Substitutions in an antibody Fv against a Rhizoctonia solani chromo domain-containing protein

Target sequence: MGEEEYKVEQIIDAKQQQGKWFYLIKWKGYGPEDNSWEPEELLEHSQEEIKRFNQTRLKKACDSAKSL

Starting Fv, numbered sequentially along each chain: VH: EVQLQQSGTVLARPGASVKMSCEASGYTFTDYWMHWVKQRPGQGLEWIGAIYPGKGTTSYIQKFKGKAKLTAVTSTTSVYMELSSLTNEDSAVYYCTLLPEAGRHDYWGQGTLVTVSA VL: EIVLTQSPVTLSVTPGDSVSLSCRASRDIMRNLHWFQQTSHESPRLLIKYANKLASGIPSRFSGSGSGTDFTLSINSVETEDFGMYFCQQTFSFAFTFGGGTKLEIK

Computed backbone of the complex, before any changes:
């Protein structure tokens, strides 16, 4: 299919594997069964989404530590 | 309708350089890595490198650092690969491709044949 | 750089046989491994993405399994159009290396 470009709809999760960051991607126009772990280096066009996801993740971690 | 149209067959002598092209259409050229793959006759596929046209960022496998050089021209949605210091080992078909890096369909050019002979 | 080792190098079979092709990675690549087919003088085409997901338009006799370092491509009841080369490729990390290939040939 060449009519619509495949774009990141949402970054769902992140993990580090062998010193490299990977992000679990929900792809626009596809269901959750097509989610995939992608290396950060491949995601040049999604850097703003990655920044937002990481900032949200850090805030949640900080809030949890306060509630201890 | 993504299309990758590659330049024609090249006949070259040892020691020369060749520059081949891959013209892309049907998608946002600047948003996706364009990969290059070598295949010698009757042999396997070899990843050479890739370029991200939106920033001009490149990555090469070690074997091809200094041998291959990738550039992109946004105004013509074209990627170029230059191979330098040609030897017989460089005789091959070279493909440009959009690999399934985004988890979707792959797209391949038709290949450019390079023949290096004395 | 991640090395992918395919075996066997050549597999000779009769149409109707079922076969399995192996790809082993030099390190854990999760499920970021893909299988390509190349018949005759055409460009390769994707068969299986992310270890076990059938690509669009590919017959269901093809299937994939594995994760980490050991991966398998299976062809249930080989058909005459299936003879050719099969390559695995990883997209865990640049450089996105290919395996050396397995030739599927008629016996």
């Amino acid at each position: 299919m060449g009519e619509e470009e495949y774009k990141v709809e949402q970054i769902i999760d992140a993990k580090q594997q062998q010193g490299k960051w990977f992000y679990l991607i929900k792809w626009k126009g596809y269901g959750p069964e097509d989610n995939s772990w992608e290396p950060e280096e491949l995601l040049e066009h999604s850097q703003e989404e990655i920044k937002r996801f990481n900032q949200t993740r850090l805030k949640k971690a900080c809030d949890s530590a306060k509630s201890l | 309708e993504v299309q990758l149209q590659q330049s024609g067959t090249v006949l070259a002598r040892p020691g020369a350089s060749v520059k081949m092209s891959c013209e892309a259409s049907g998608y946002t050229f600047t948003d996706y890595w364009m990969h290059w793959v070598k295949q010698r006759p009757g042999q396997g596929l070899e990843w050479i490198g890739a370029i991200y046209p939106g920033k001009g960022t490149t990555s090469y496998i070690q074997k091809f650092k200094g041998k291959a050089k990738l550039t992109a021209v946004t105004s013509t949605t074209s990627v170029y690969m230059e191979l330098s210091s040609l030897t017989n080992e460089d005789s091959a078909v070279y493909y440009c491709t959009l690999l399934p890096e985004a988890g979707r369909h792959d797209y391949w050019g038709q290949g450019t044949l390079v023949t290096v002979s004395a | 750089e991640i090395v992918l080792t395919q075996s066997p190098v050549t597999l000779s079979v009769t149409p109707g046989d079922s076969v399995s092709l192996s790809c082993r990675a030099s390190r854990d690549i999760m499920r970021n491994l893909h299988w390509f087919q190349q018949t005759s003088h055409e460009s390769p085409r994707l068969l299986i993405k992310y270890a076990n997901k059938l690509a669009s338009g590919i017959p269901s006799r093809f299937s994939g399994s594995g994760s980490g370092t050991d991966f398998t491509l299976s062809i249930n009841s080989v058909e005459t159009e299936d003879f050719g080369m099969y390559f695995c490729q990883q997209t865990f990390s640049f450089a996105f290396t290919f395996g050396g290939g397995t030739k599927l040939e008629i016996k």

All structures and binding outcomes below were predicted computationally, not measured.

The first variant, heavy-chain T57K/E101H/H105T, was expected to be a stronger binder than the start and became the current lead. In CDR-H2, Lys57 formed a salt bridge with target Glu44, which threonine had only grazed. In CDR-H3, His101 traded packing on target Leu42 for a light touch on Glu38, and position 105 made no steady contact before or after. Adding positive charge and removing negative charge plausibly suited this acidic surface, though no substitution was isolated.

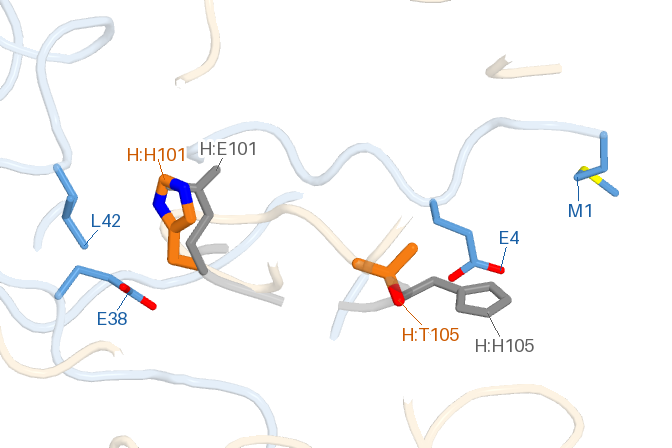
Heavy-chain E101H/H105T with target Met1, Glu4, Glu38 and Leu42, showing old side chains in gray, new ones in orange and target residues in blue. Dashes in these pictures mark polar contacts in a single prediction; the discussion ignores those that don't recur across predictions.

Heavy-chain Y32M with light-chain N32V/S93K gave a much weaker predicted binder, and the lead was kept. Heavy-chain Tyr32 had packed on target Glu5, while light-chain Asn32 had hydrogen-bonded to the Trp37 backbone and Ser93 had rested against Lys20. The variant could not be placed reliably, but valine cannot make that side-chain bond, and adjacent lysines might repel.

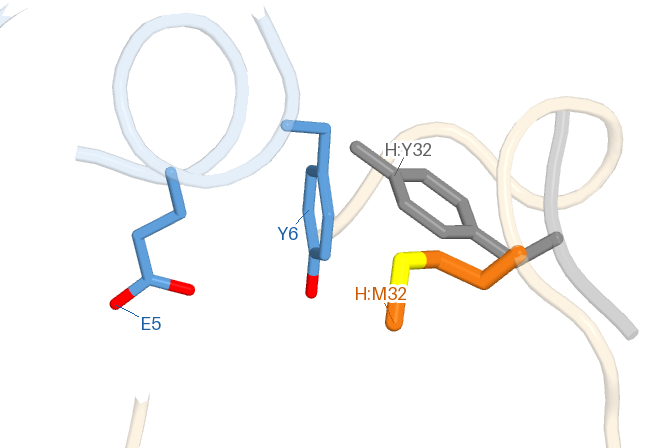
Heavy-chain Y32M with target Glu5 and Tyr6.

Combining heavy-chain T105S with light-chain R27F/Y50N was expected to make a weaker binder. In CDR-L2, Tyr50 had packed on target Ser36 and Glu38 and hydrogen-bonded to the latter, whereas the shorter asparagine only brushed Ser36. Light-chain Phe27 packed on target Gln18 without arginine's hydrogen bond, and two neighbouring contacts with Gln18 disappeared. Marginal contacts from heavy-chain Ser105 and a new bond from Thr28 to target Glu3 apparently did not compensate.

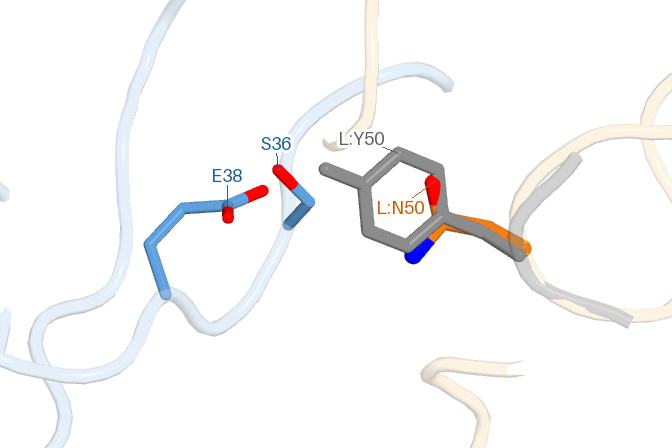
Light-chain Y50N with target Ser36 and Glu38.

A weaker binder was also predicted for heavy-chain A102S with light-chain T91V. Unlike alanine, Ser102 packed on target Asp34 and hydrogen-bonded to its backbone, and light-chain Ser93 gained a bond to target Lys20. Val91 merely lost threonine's faint contact with target Leu42. These contacts did not explain the decline.

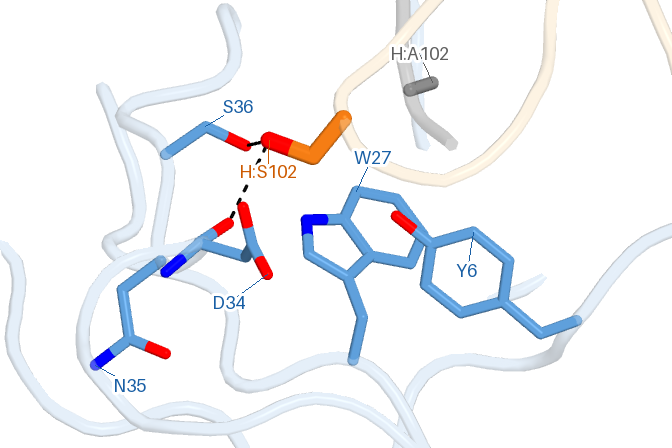
Heavy-chain A102S with target Tyr6, Trp27, Asp34, Asn35 and Ser36, the old binder overlaid on the new pose.

Heavy-chain Y52V with light-chain K53R/S56G was expected to bind about as well as the current lead and was not kept. Val52 still packed on target Glu44 but lost tyrosine's bond to the His45 backbone, while heavy-chain Lys55 gained one to the Glu44 backbone. Light-chain Arg53 bonded to the backbone of target Asn35 in place of Glu33, and position 56 stayed out of contact. The exchanges may have balanced.

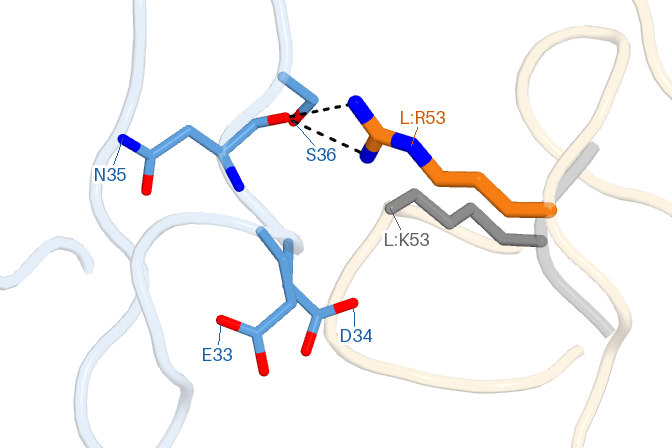
Light-chain K53R with target Glu33, Asp34, Asn35 and Ser36.

Pairing heavy-chain G103P with light-chain K53R produced a stronger predicted binder, which became the current lead. Gly103 had scarcely reached target Tyr6 and Trp27, but proline packed against both and Tyr30. Its ring offers nonpolar surface to these aromatics and may also stiffen CDR-H3. Arg53 again bonded to the target Asn35 backbone and now packed on Asp34. Its earlier appearance in a neutral variant pointed toward proline as the main contributor, without proving it.

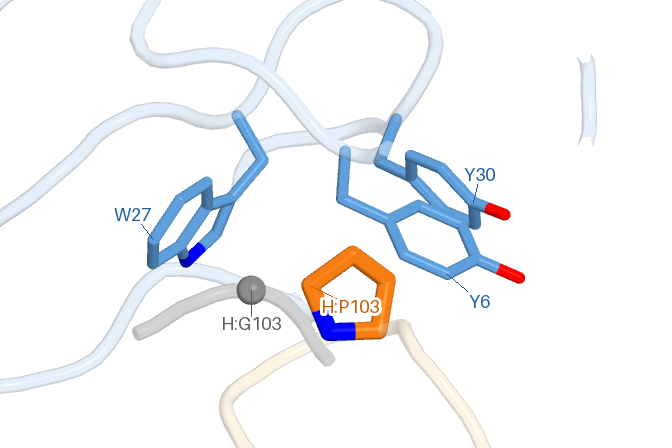
Heavy-chain G103P with target Tyr6, Trp27 and Tyr30, the old binder overlaid on the new pose.

Light-chain Y50N/T91R was expected to be a far weaker binder, and no dependable pose emerged. It removed the tyrosine that bonded to target Glu38. In CDR-L3, it also put a long, charged arginine where threonine had lain close to the nonpolar target residues Pro39 and Leu42, possibly crowding the interface.

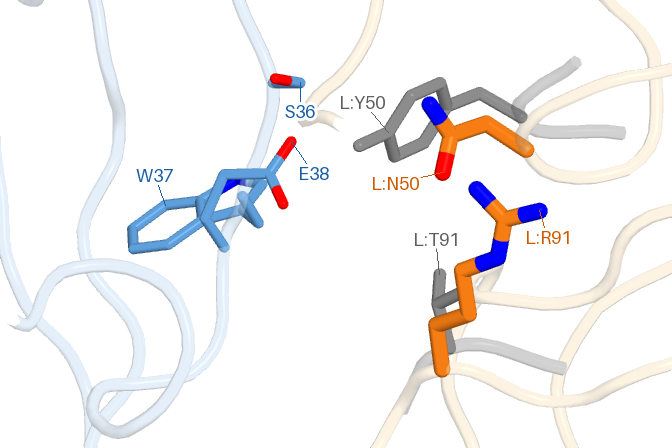
Light-chain Y50N/T91R with target Ser36, Trp37 and Glu38.

For heavy-chain R104L with light-chain D28N/F92V, the prediction was a weaker binder. Leu104 preserved the packing on target Tyr6. Light-chain Phe92 had spanned target Gln17, Gln18 and Phe22, but valine reached only Phe22. Asn28 retained just a backbone bond to Gln17, and light-chain Arg27 lost its bond to Gln18. A looser hold on this patch was a plausible cause.

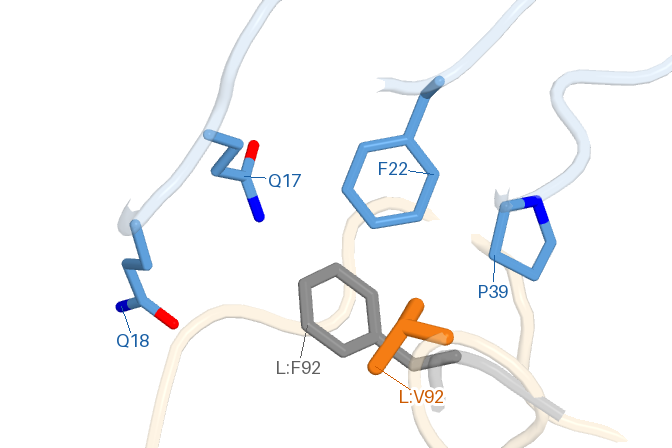
Light-chain F92V with target Gln17, Gln18, Phe22 and Pro39.

Heavy-chain Y32K with light-chain F94M left predicted binding essentially unchanged, so the lead stood. Lys32 packed on target Tyr6, but tyrosine's Glu5 packing and bond to the Tyr6 backbone were lost, as were heavy-chain Thr28's bonds to Glu5. Met94 kept the backbone bond and packing with target Glu41 while releasing Leu42. The lost contacts seemed dispensable here.

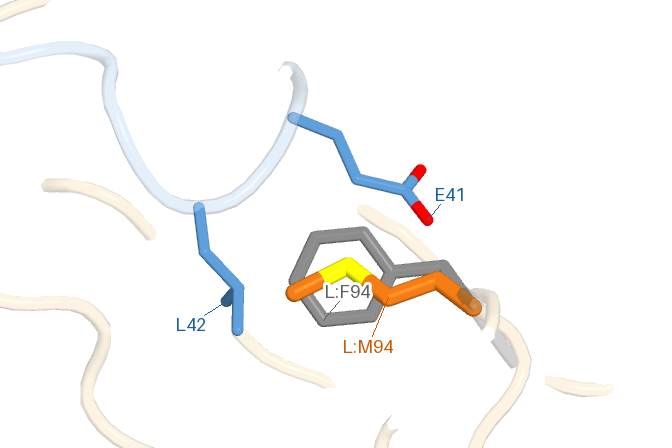
Light-chain F94M with target Glu41 and Leu42.

The heavy-chain variant K55E/R104Q/Y107V was expected to be a much weaker binder and had no reliable placement. Lys55 had formed a salt bridge with target Glu44, Arg104 had packed on Tyr6, and Tyr107 had hydrogen-bonded to Glu4. Charge reversal beside Glu44, together with the loss of another positive charge, probably disfavored the acidic target.

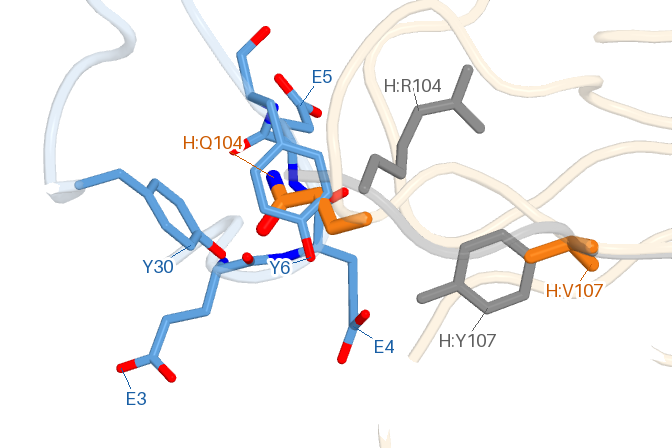
Heavy-chain R104Q/Y107V with target Glu3, Glu4, Glu5, Tyr6 and Tyr30, the variant overlaid on the earlier design's pose.

Heavy-chain Y27F with light-chain Y50P yielded a weaker predicted binder. Neither new residue held a steady contact, so the tyrosines' interactions with target Glu5, Ser36 and Glu38 were gone. Light-chain Lys49 and Arg53 gained salt bridges to target Asp34, apparently too little to compensate. Every replacement of light-chain Tyr50 had now accompanied a decline, suggesting that its reach and hydroxyl mattered.

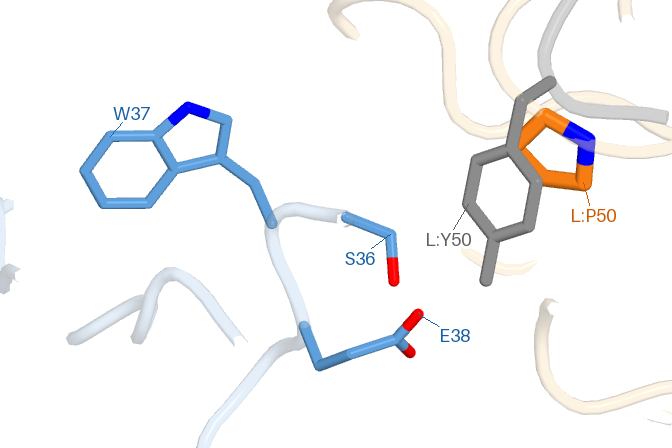
Light-chain Y50P with target Ser36, Trp37 and Glu38.

Light-chain D28N/T91I was expected to be a weaker binder than the current lead. Asn28 kept the backbone bond to target Gln18 but lost aspartate's bond to Gln17. Ile91 only skimmed target Pro39, and heavy-chain His101 gained a bond to Glu38. The contact changes were modest, but valine, arginine and isoleucine at light-chain 91 had all appeared in poorer variants, hinting at a preference for small, polar threonine.

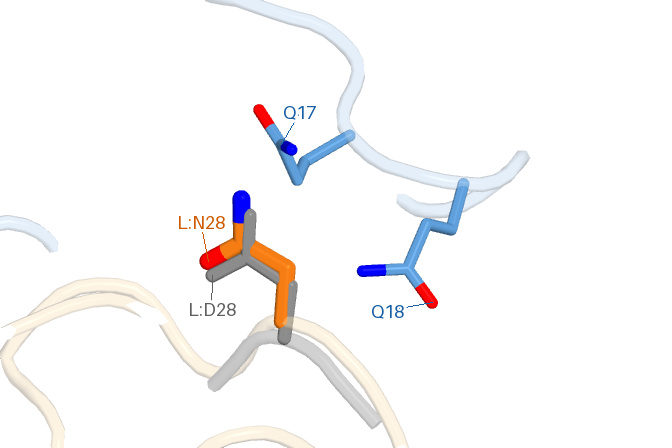
Light-chain D28N with target Gln17 and Gln18.

Predicted binding fell sharply with heavy-chain Y52H and light-chain M30Y, leaving the pose uncertain. Tyr52 had contacted target Glu44 and His45, and Met30 in CDR-L1 had packed on Gln17 and Phe22. Since valine had been tolerated at heavy-chain 52, a poor fit of rigid tyrosine in place of flexible methionine was plausible, although histidine could not be excluded.

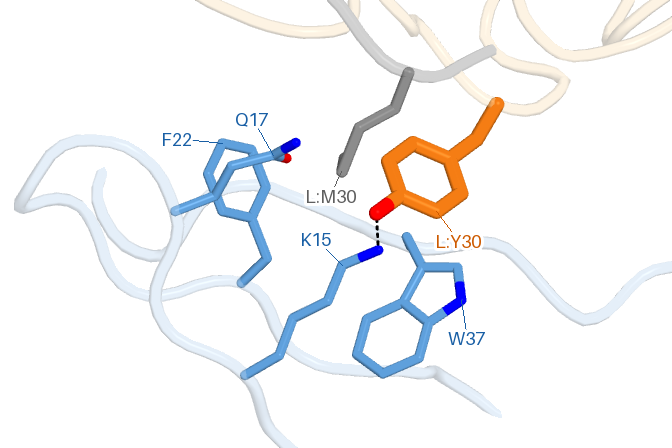
Light-chain M30Y with target Lys15, Gln17, Phe22 and Trp37.

Heavy-chain A102G with light-chain D28G was expected to be a stronger binder and became the current lead. Ala102 had made only glancing contacts, whereas the glycine backbone hydrogen-bonded to target Glu38. Neighbouring His101 also bonded to Glu38 and packed on Leu42, so removing the methyl group may have let the loop settle closer. Light-chain Gly28 shed a negative charge and kept its backbone bond to target Gln18. It gave up the Gln17 bond, so that loss alone was unlikely to explain the D28N results.

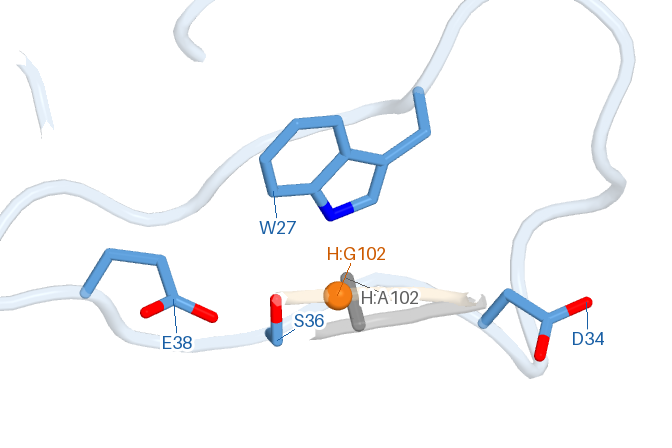
Heavy-chain A102G with target Trp27, Asp34, Ser36 and Glu38.

With heavy-chain G102A/P103G, the design was expected to be a weaker binder. Restoring these two starting residues removed the bonds from positions 101 and 102 to target Glu38. Proline's packing on target Tyr6, Trp27, Tyr30 and Asp34 gave way to a backbone bond to Tyr30. This supported the Gly102 and Pro103 pair without separating their contributions.

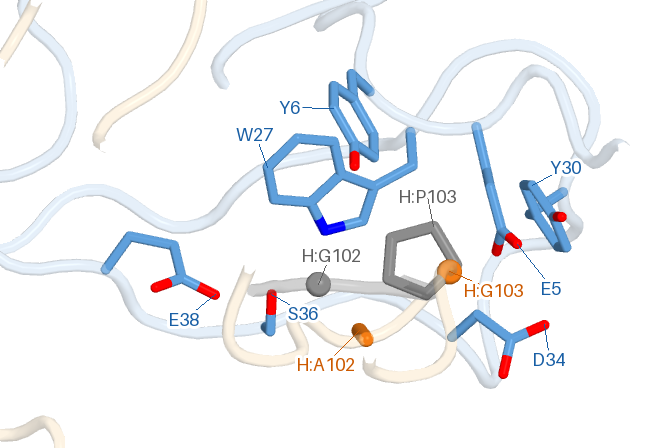
Heavy-chain G102A/P103G with target Glu5, Tyr6, Trp27, Tyr30, Asp34, Ser36 and Glu38.

A far weaker binder was predicted for heavy-chain P103T/Y107W with light-chain F92L. Thr103 lost target Tyr6 but kept proline's other partners, while Trp107 barely reached Met1 from a position previously out of contact. Leu92, like valine before it, held only target Phe22, and light-chain residues 27 and 28 let go of Gln18. Thinner packing at two separate patches may have combined to cause the drop.

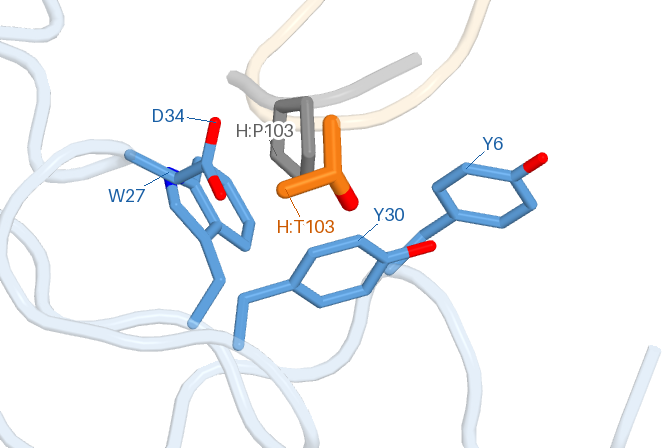
Heavy-chain P103T with target Tyr6, Trp27, Tyr30 and Asp34.

Heavy-chain D31S with light-chain F94A was expected to be a comparable binder and was not adopted. Ser31 only brushed target His45, where aspartate had packed, and heavy-chain His101 lost its bond to Glu38. Ala94 replaced packing on target Glu41 with a backbone bond, while light-chain Phe96 picked up that packing. As with methionine, position 94 appeared not to need a ring.

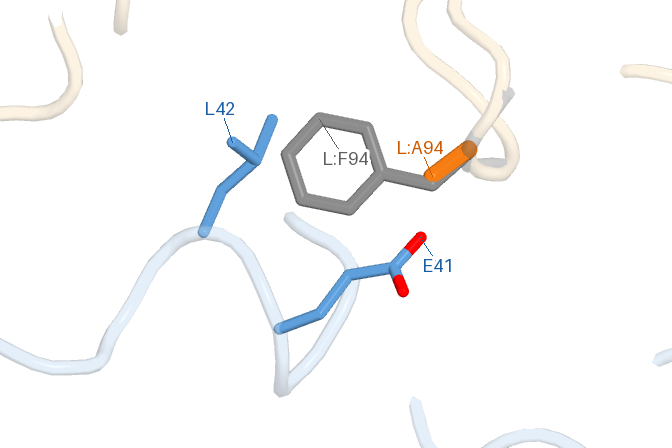
Light-chain F94A with target Glu41 and Leu42.

The best design carried heavy-chain T57K/E101H/A102G/G103P/H105T and light-chain D28G/K53R. It was expected to be a much stronger binder than the start, with a confidently modelled interface.

Final sequence: VH: EVQLQQSGTVLARPGASVKMSCEASGYTFTDYWMHWVKQRPGQGLEWIGAIYPGKGKTSYIQKFKGKAKLTAVTSTTSVYMELSSLTNEDSAVYYCTLLPHGPRTDYWGQGTLVTVSA VL: EIVLTQSPVTLSVTPGDSVSLSCRASRGIMRNLHWFQQTSHESPRLLIKYANRLASGIPSRFSGSGSGTDFTLSINSVETEDFGMYFCQQTFSFAFTFGGGTKLEIK

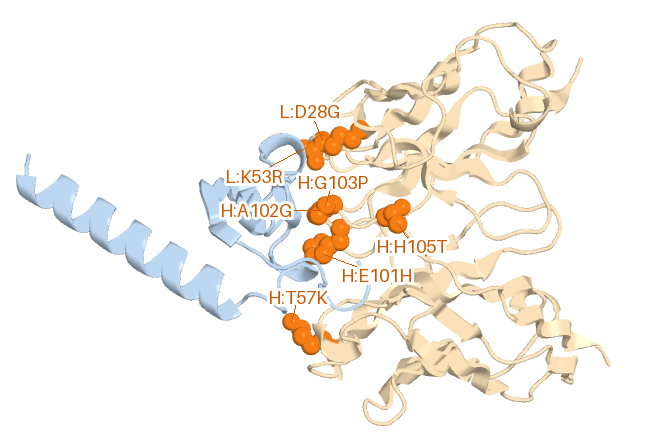
The final complex, with the target in pale blue, the binder in pale orange and side chains that differ from the start as orange spheres.

The predictions favored a binder that met the target's acidic residues with positive charges and hydrogen-bond donors. Heavy-chain Lys55 and Lys57 paired with target Glu44, while heavy-chain His101, the Gly102 backbone and light-chain Tyr50 converged on Glu38. The target's aromatic patches appeared to want close nonpolar packing: heavy-chain Pro103 against Tyr6, Trp27 and Tyr30, and light-chain Met30 and Phe92 against Phe22 and Gln17. Light-chain Arg27, Asn32 and Arg53 added hydrogen bonds to target Gln18 and the Trp37 and Asn35 backbones.

Light-chain 94 looked tolerant, and heavy-chain 31, 32 and 52 each accepted at least one replacement. Although the substitutions were always tested in combination, the predictions argued against an acid facing target Glu44, a side chain at heavy-chain 102, smaller residues at light-chain 50 or 92, and larger or less polar ones at light-chain 91.